Variants of a minibinder against 2,3-bisphosphoglycerate-dependent phosphoglycerate mutase

The target is 2,3-bisphosphoglycerate-dependent phosphoglycerate mutase from Alphaproteobacteria.

Target sequence: MKRLCLMRHAKSDWNQPETEDSQRTLNGRGVKSAAFLAGFIVDKGWTPDHALCSTAVRARSTIKPLAETLQDRCAIEYRDDLYMAMPGTLLDAVHRLDDTNETVLIVAHNPGLEMLAVALADEGSKDMSARMADHYPTGALAVFQFDVDKWTDIKEGTGQVVFYGKPRELMKNS

Starting binder sequence: GFLYILRKFIFFYYDDSKDLTDEQFRKHFEKLAREVLREEAKKSLYTEEQFEEAILKLVDEHLREVEEAGQ

Predicted structure:
Amino acid sequence: MKRLCLMRHAKSDWNQPETEDSQRTLNGRGVKSAAFLAGFIVDKGWTPDHALCSTAVRARSTIKPLAETLQDRCAIEYRDDLYMAMPGTLLDAVHRLDDTNETVLIVAHNPGLEMLAVALADEGSKDMSARMADHYPTGALAVFQFDVDKWTDIKEGTGQVVFYGKPRELMKNS
Amino acid sequence: GFLYILRKFIFFYYDDSKDLTDEQFRKHFEKLAREVLREEAKKSLYTEEQFEEAILKLVDEHLREVEEAGQ
């Protein structure tokens, strides 16, 4: 069994519009959401043993609280090819994961992240898939489980969506 | 295809950048699209001229749709 967590980076700041897109930082709400999501993932038992993160500043900042909590328990790859990556590129990255990794987190961007999440969802996850297709905001988290032994065997339509949540809603109810 | 991806990219980037004016959005989005979507356009056999035309045309289309929906 493999677990895949797909997280869109937290909310970014637009107060410095002349800043290069890859260098745009989180806003205050985004910083709070990132910290909340780090604790939430661990509390739910979805602690990643490996992570793939876009090199964009907003993505690095989103994973930072989790990285600080986990340290050597989770190796994090910061990858330029995940910056604004399309769903095919994201899936290729999933297929190349080491099979000793059981729970992997990806922190990246839309539209590729949403498109991948919707594409992976199985028939039993139609309600969750519809929610993801309708709205996948900054800080959204989707958690998939696949009944496979190898990451290269992950295919469209084969992932059970065991969780989909948005930080604004989760933080109100916790 | 490429046009579907471009439309989704415009939609998500516009929604994220609501604090920007439409003129600022055009500047930021068009620059970003040229940087990050060129490979995808090449896979769909777009020339550089067709790629540029698609970006400008679909941005204009989106901004017109948003204005009409706000009426």

All structures here are computed, so every effect on binding is a prediction rather than a measurement.

1. D19A and K31E together make predicted binding much weaker than in the starting design, the initial baseline. Binder loop residue D19 only grazes target W14, while K31 on helix 2 forms a salt bridge with target E20. The variant cannot be placed reliably on the target. Putting a glutamate opposite another glutamate is a plausible cause, but the two mutations are not separated.

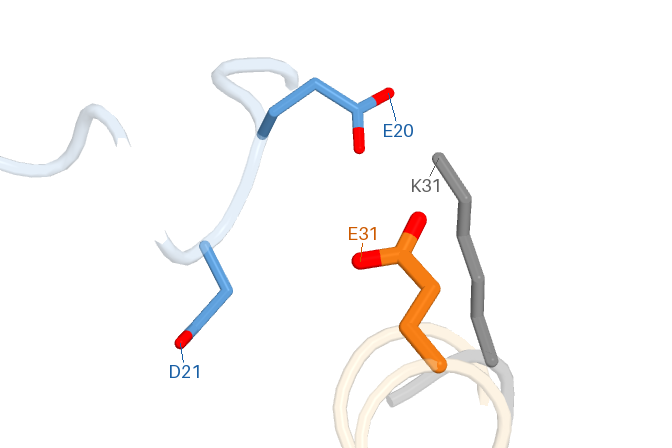
K31E near target E20 and D21, with the variant laid onto the baseline's pose, the old side chain gray, the new one orange and target residues blue. These views use one predicted model apiece and draw its polar contacts as dashes; the description keeps to bonds found in a majority of the models.

2. D19W alone comes out far behind in the prediction. The aspartate's marginal contact with target W14 gives way to no consistent contact, and the binder shifts position. Two tryptophans can stack, but this loop probably cannot present such a bulky ring at a useful angle.

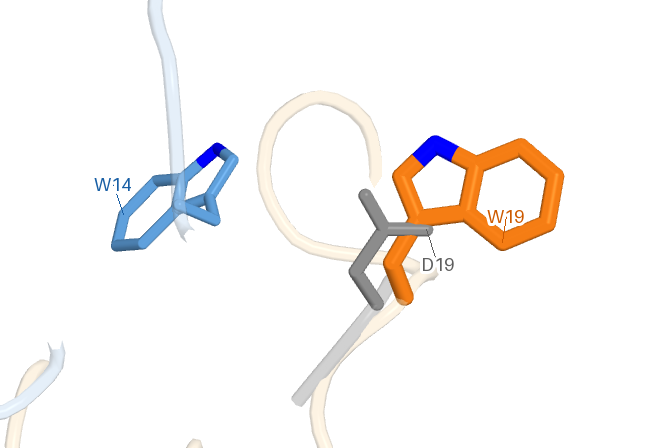
D19W shown with target W14.

3. With K27R and V36L, both on helix 2, the modelled interaction gets weaker. Arginine keeps the salt bridge to target E18, leucine still rests against target M84, and binder F9 adds contact with target M86. These contacts do not explain the decline.

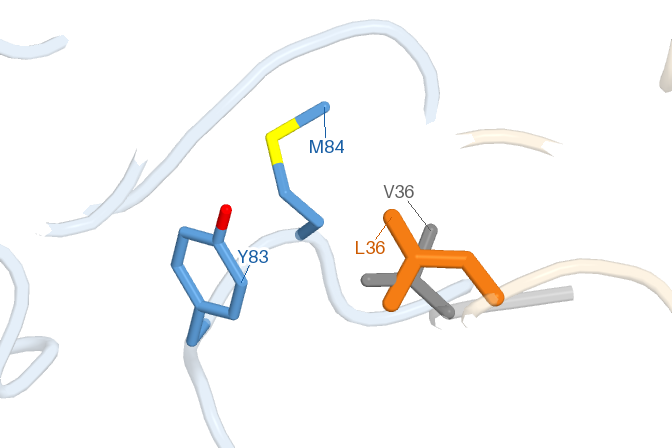
V36L shown with target Y83 and M84.

4. S17F plus L32Y leaves predicted binding much weaker. In the baseline, loop residue S17 lies against target W14 and helix 2 residue L32 against target D21. The variant has no dependable binding arrangement. Either aromatic ring may be too large for the space it inherits.

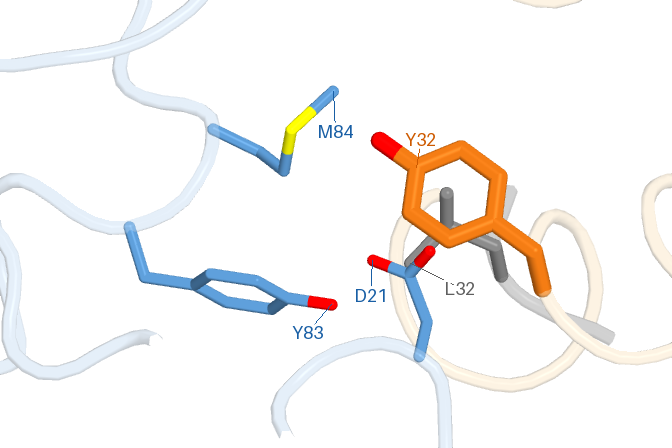
L32Y shown with target D21, Y83 and M84.

5. L20F comes out about level in the prediction and is not kept. The loop leucine contacts target W14, and phenylalanine reaches both W14 and target P17. Elsewhere, binder I5, D16 and H28 pick up packing with target M115, W14 and E18, respectively. A longer list of contacts need not mean a better design.

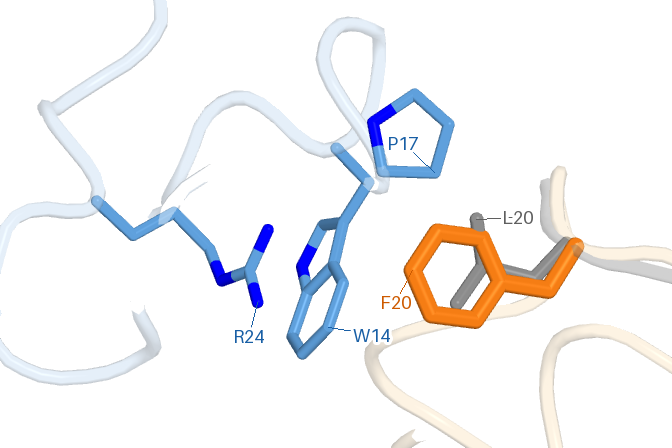
L20F shown with target W14, P17 and R24.

6. Q24E makes the modelled interaction weaker. This helix 2 glutamine just brushes target P17, and glutamate holds no lasting contact, although binder F9 gains target M86 and binder L32 gains target M84. The contacts offer little explanation, but extra negative charge may be unwelcome near target E18, E20 and D21.

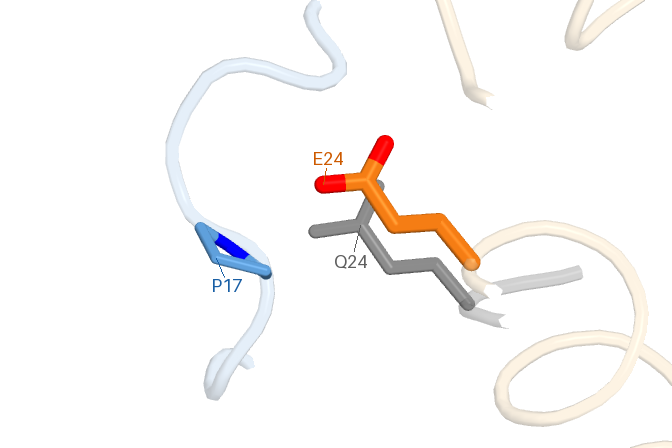
Q24E shown with target P17.

7. F9V falls far behind in the prediction. From helix 1, phenylalanine spans target M84 and P111, whereas valine reaches only P111. The shorter side chain probably leaves this hydrophobic patch partly uncovered, and valine is also less favorable in a helix.

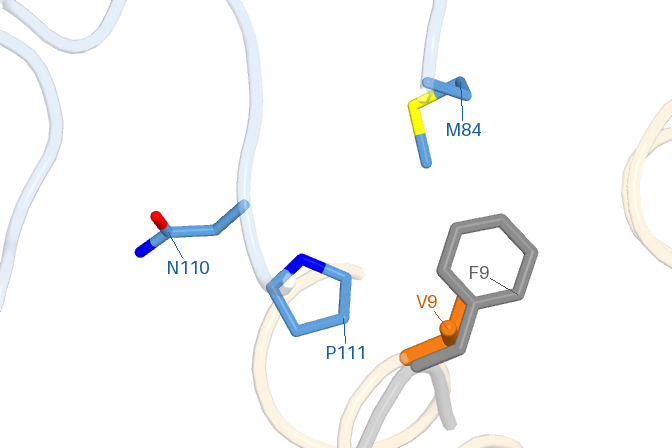
F9V shown with target M84, N110 and P111.

8. Predicted binding is much weaker with H28K. The helix 2 histidine sits against target P17 and hydrogen-bonds to its backbone, while lysine finds no stable partner. The binder moves, losing the K8 salt bridge to target E114, the F12 contact with target N110 and the L32 contact with target D21. This suggests that the compact, polar ring helps position both helices.

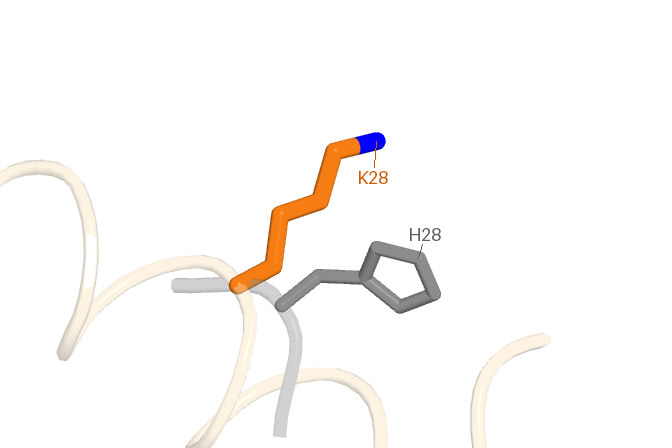
H28K with the old binder laid onto the new pose and no target residue close enough to be drawn.

9. K8S combined with K27L comes out behind in the prediction. On helix 1, K8 lies along target P111 and M115 and pairs with target E114, but serine retains only P111. Leucine at 27 gives up the salt bridge to target E18. Poorer charge complementarity is a reasonable explanation, though neither mutation's share is isolated.

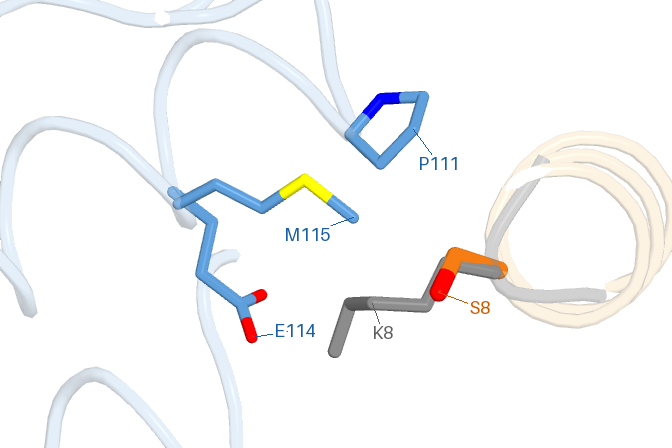
K8S shown with target P111, E114 and M115.

10. L20I leaves the modelled interaction essentially unchanged, so the baseline keeps leucine. Both isomers lean on target W14. Together with L20F, this suggests that the position accepts hydrophobic side chains of several shapes.

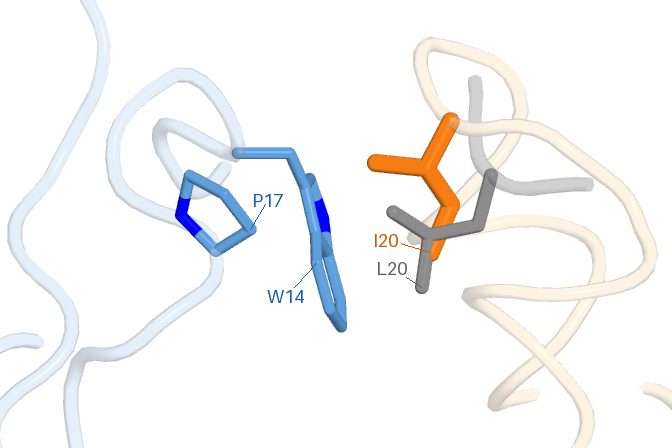
L20I shown with target W14 and P17.

11. F12L gives weaker predicted binding. The helix 1 phenylalanine contacts target N110, P111 and E114, and leucine keeps N110 and P111 but loses E114. Binder I5 gains target M115, which apparently does not make up for the ring's lost reach.

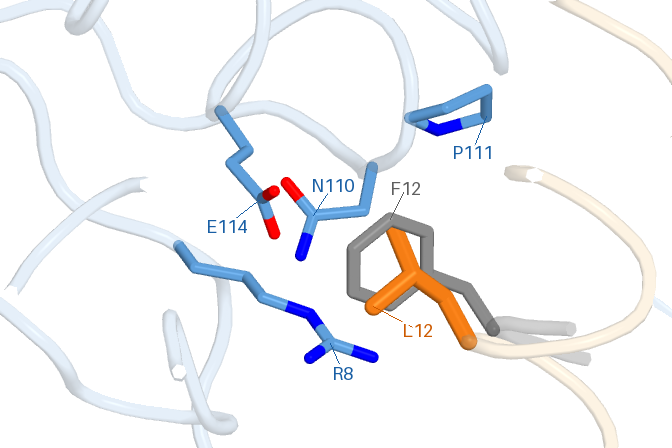
F12L shown with target R8, N110, P111 and E114.

12. With Y13R, the modelled interaction gets much weaker. The helix 1 tyrosine rests on target W14 and hydrogen-bonds to target D21. Arginine could in principle pair with that aspartate, yet no trustworthy complex emerges, so the aromatic packing may matter more than a matching charge.

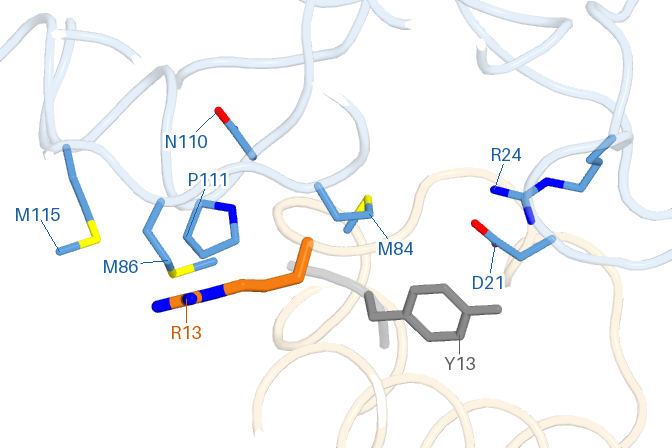
Y13R laid onto the baseline's pose, with target D21, R24, M84, M86, N110, P111 and M115.

13. D19E makes predicted binding stronger and becomes the new baseline. Where aspartate only skims target W14, glutamate settles against it and forms a salt bridge with target K11. Binder D16 adds a backbone hydrogen bond to K11, while binder K8 loses contact with target P111. The extra methylene probably brings the negative charge within reach of the lysine, a pairing that neither alanine nor tryptophan can offer.

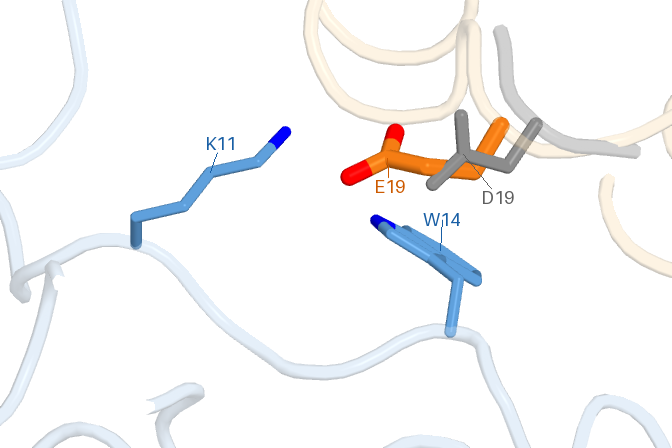
D19E shown with target K11 and W14.

14. F12Y comes out far ahead of the D19E baseline in the prediction and is carried forward. Tyrosine keeps target N110 and E114, trades target P111 for R8 and Y136, and hydrogen-bonds to E114 and the Y136 backbone. Binder I5 gains packing with target M86 and M115, while binder K8 regains P111 and loses M115. The hydroxyl seems to anchor the ring among polar groups, consistent with the order of tyrosine, then phenylalanine, then leucine.

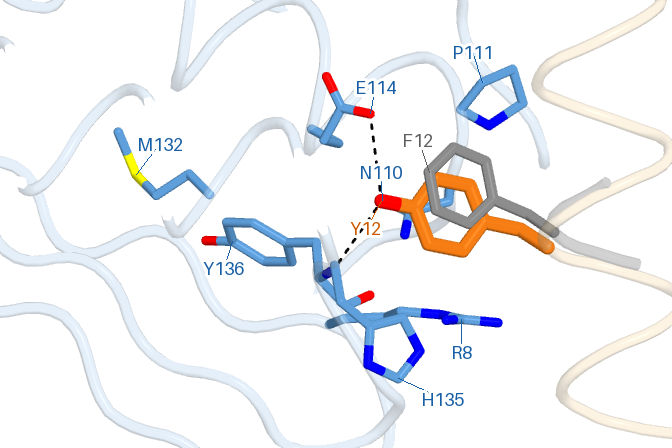
F12Y shown with target R8, N110, P111, E114, M132, H135 and Y136.

15. K27H makes little difference to predicted binding and is not adopted. The lysine's salt bridge with target E18 dwindles to a glancing contact. That bridge appears to contribute little in this baseline, which hints, without proving it, that V36L and K8S matter more than their partner mutations in variants 3 and 9.

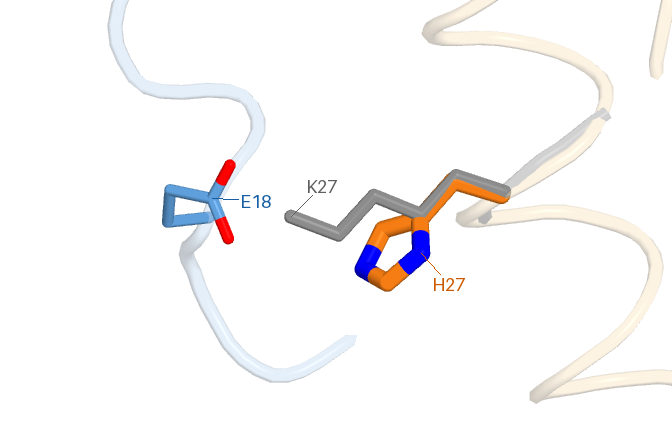
K27H shown with target E18.

16. The modelled interaction gets much weaker with L32R. Arginine preserves leucine's packing against target D21, adds a salt bridge to it, and both contacts and hydrogen-bonds to target Y83. Binder H28 loses contact with target E18, but that hardly explains so large a drop. One possibility is that stripping water from the charged group costs more than the new bonds repay.

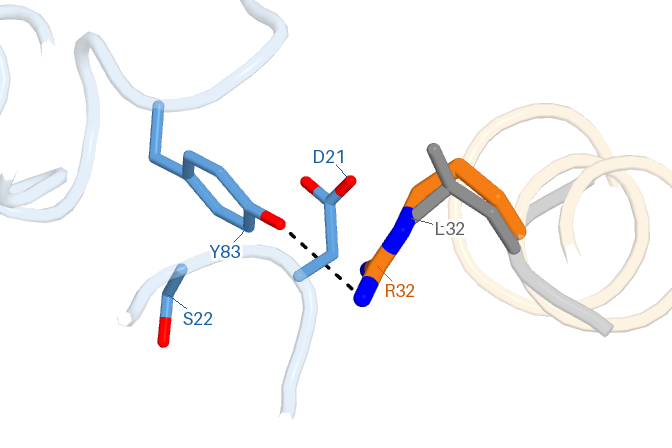
L32R shown with target D21, S22 and Y83.

17. F29A with L45G comes out ahead in the prediction, and both mutations are kept. Neither position 29 on helix 2 nor position 45 in a loop has a persistent target contact before or after, so the contacts do not explain the gain. An effect on the binder's own packing or flexibility is possible, and neither mutation can be credited alone.

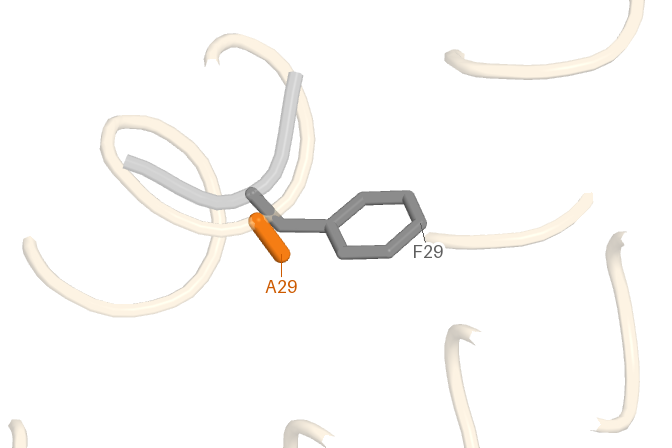
F29A, with no target residue close enough to be drawn.

The best design overall carries D19E, F12Y, F29A and L45G. Its interface is modelled with confidence, and its predicted binding is much stronger than that of the starting design.

Final binder sequence: GFLYILRKFIFYYYDDSKELTDEQFRKHAEKLAREVLREEAKKSGYTEEQFEEAILKLVDEHLREVEEAGQ

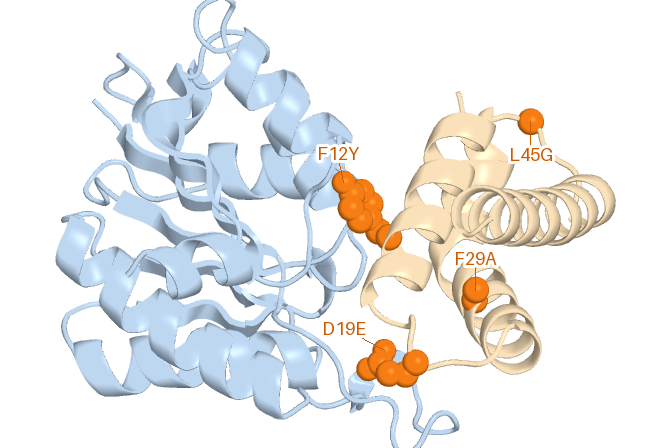
The whole final complex, with the target pale blue, the binder pale orange and the side chains that differ from the start as orange spheres.

On binder helix 1, the predictions favor aromatic side chains: F9 over target M84 and P111, Y13 against target W14, and tyrosine at 12. In the final model, Y12 retains its hydrogen bond to the target Y136 backbone, while its contact with target E114 is packing only. Binder K8 supplies a positive partner for E114, and binder Y4 and I5 cover target M115, although those two are never varied.

In the binder loop, the predictions favor an acid at 19 long enough to reach target K11, and they accept leucine, isoleucine or phenylalanine at 20 beside target W14. On helix 2 they favor histidine at 28 against target P17, leucine at 32 and neutral glutamine at 24. Keeping K31 opposite target E20 looks prudent, though the evidence comes from a double mutation, while the salt bridge from position 27 seems dispensable.

The changes to avoid, according to the predictions, are removing the rings at binder positions 9, 12, 13 or 28, placing tryptophan at 19 or arginine at 32, and adding negative charge near the target's acidic stretch from E18 to D21.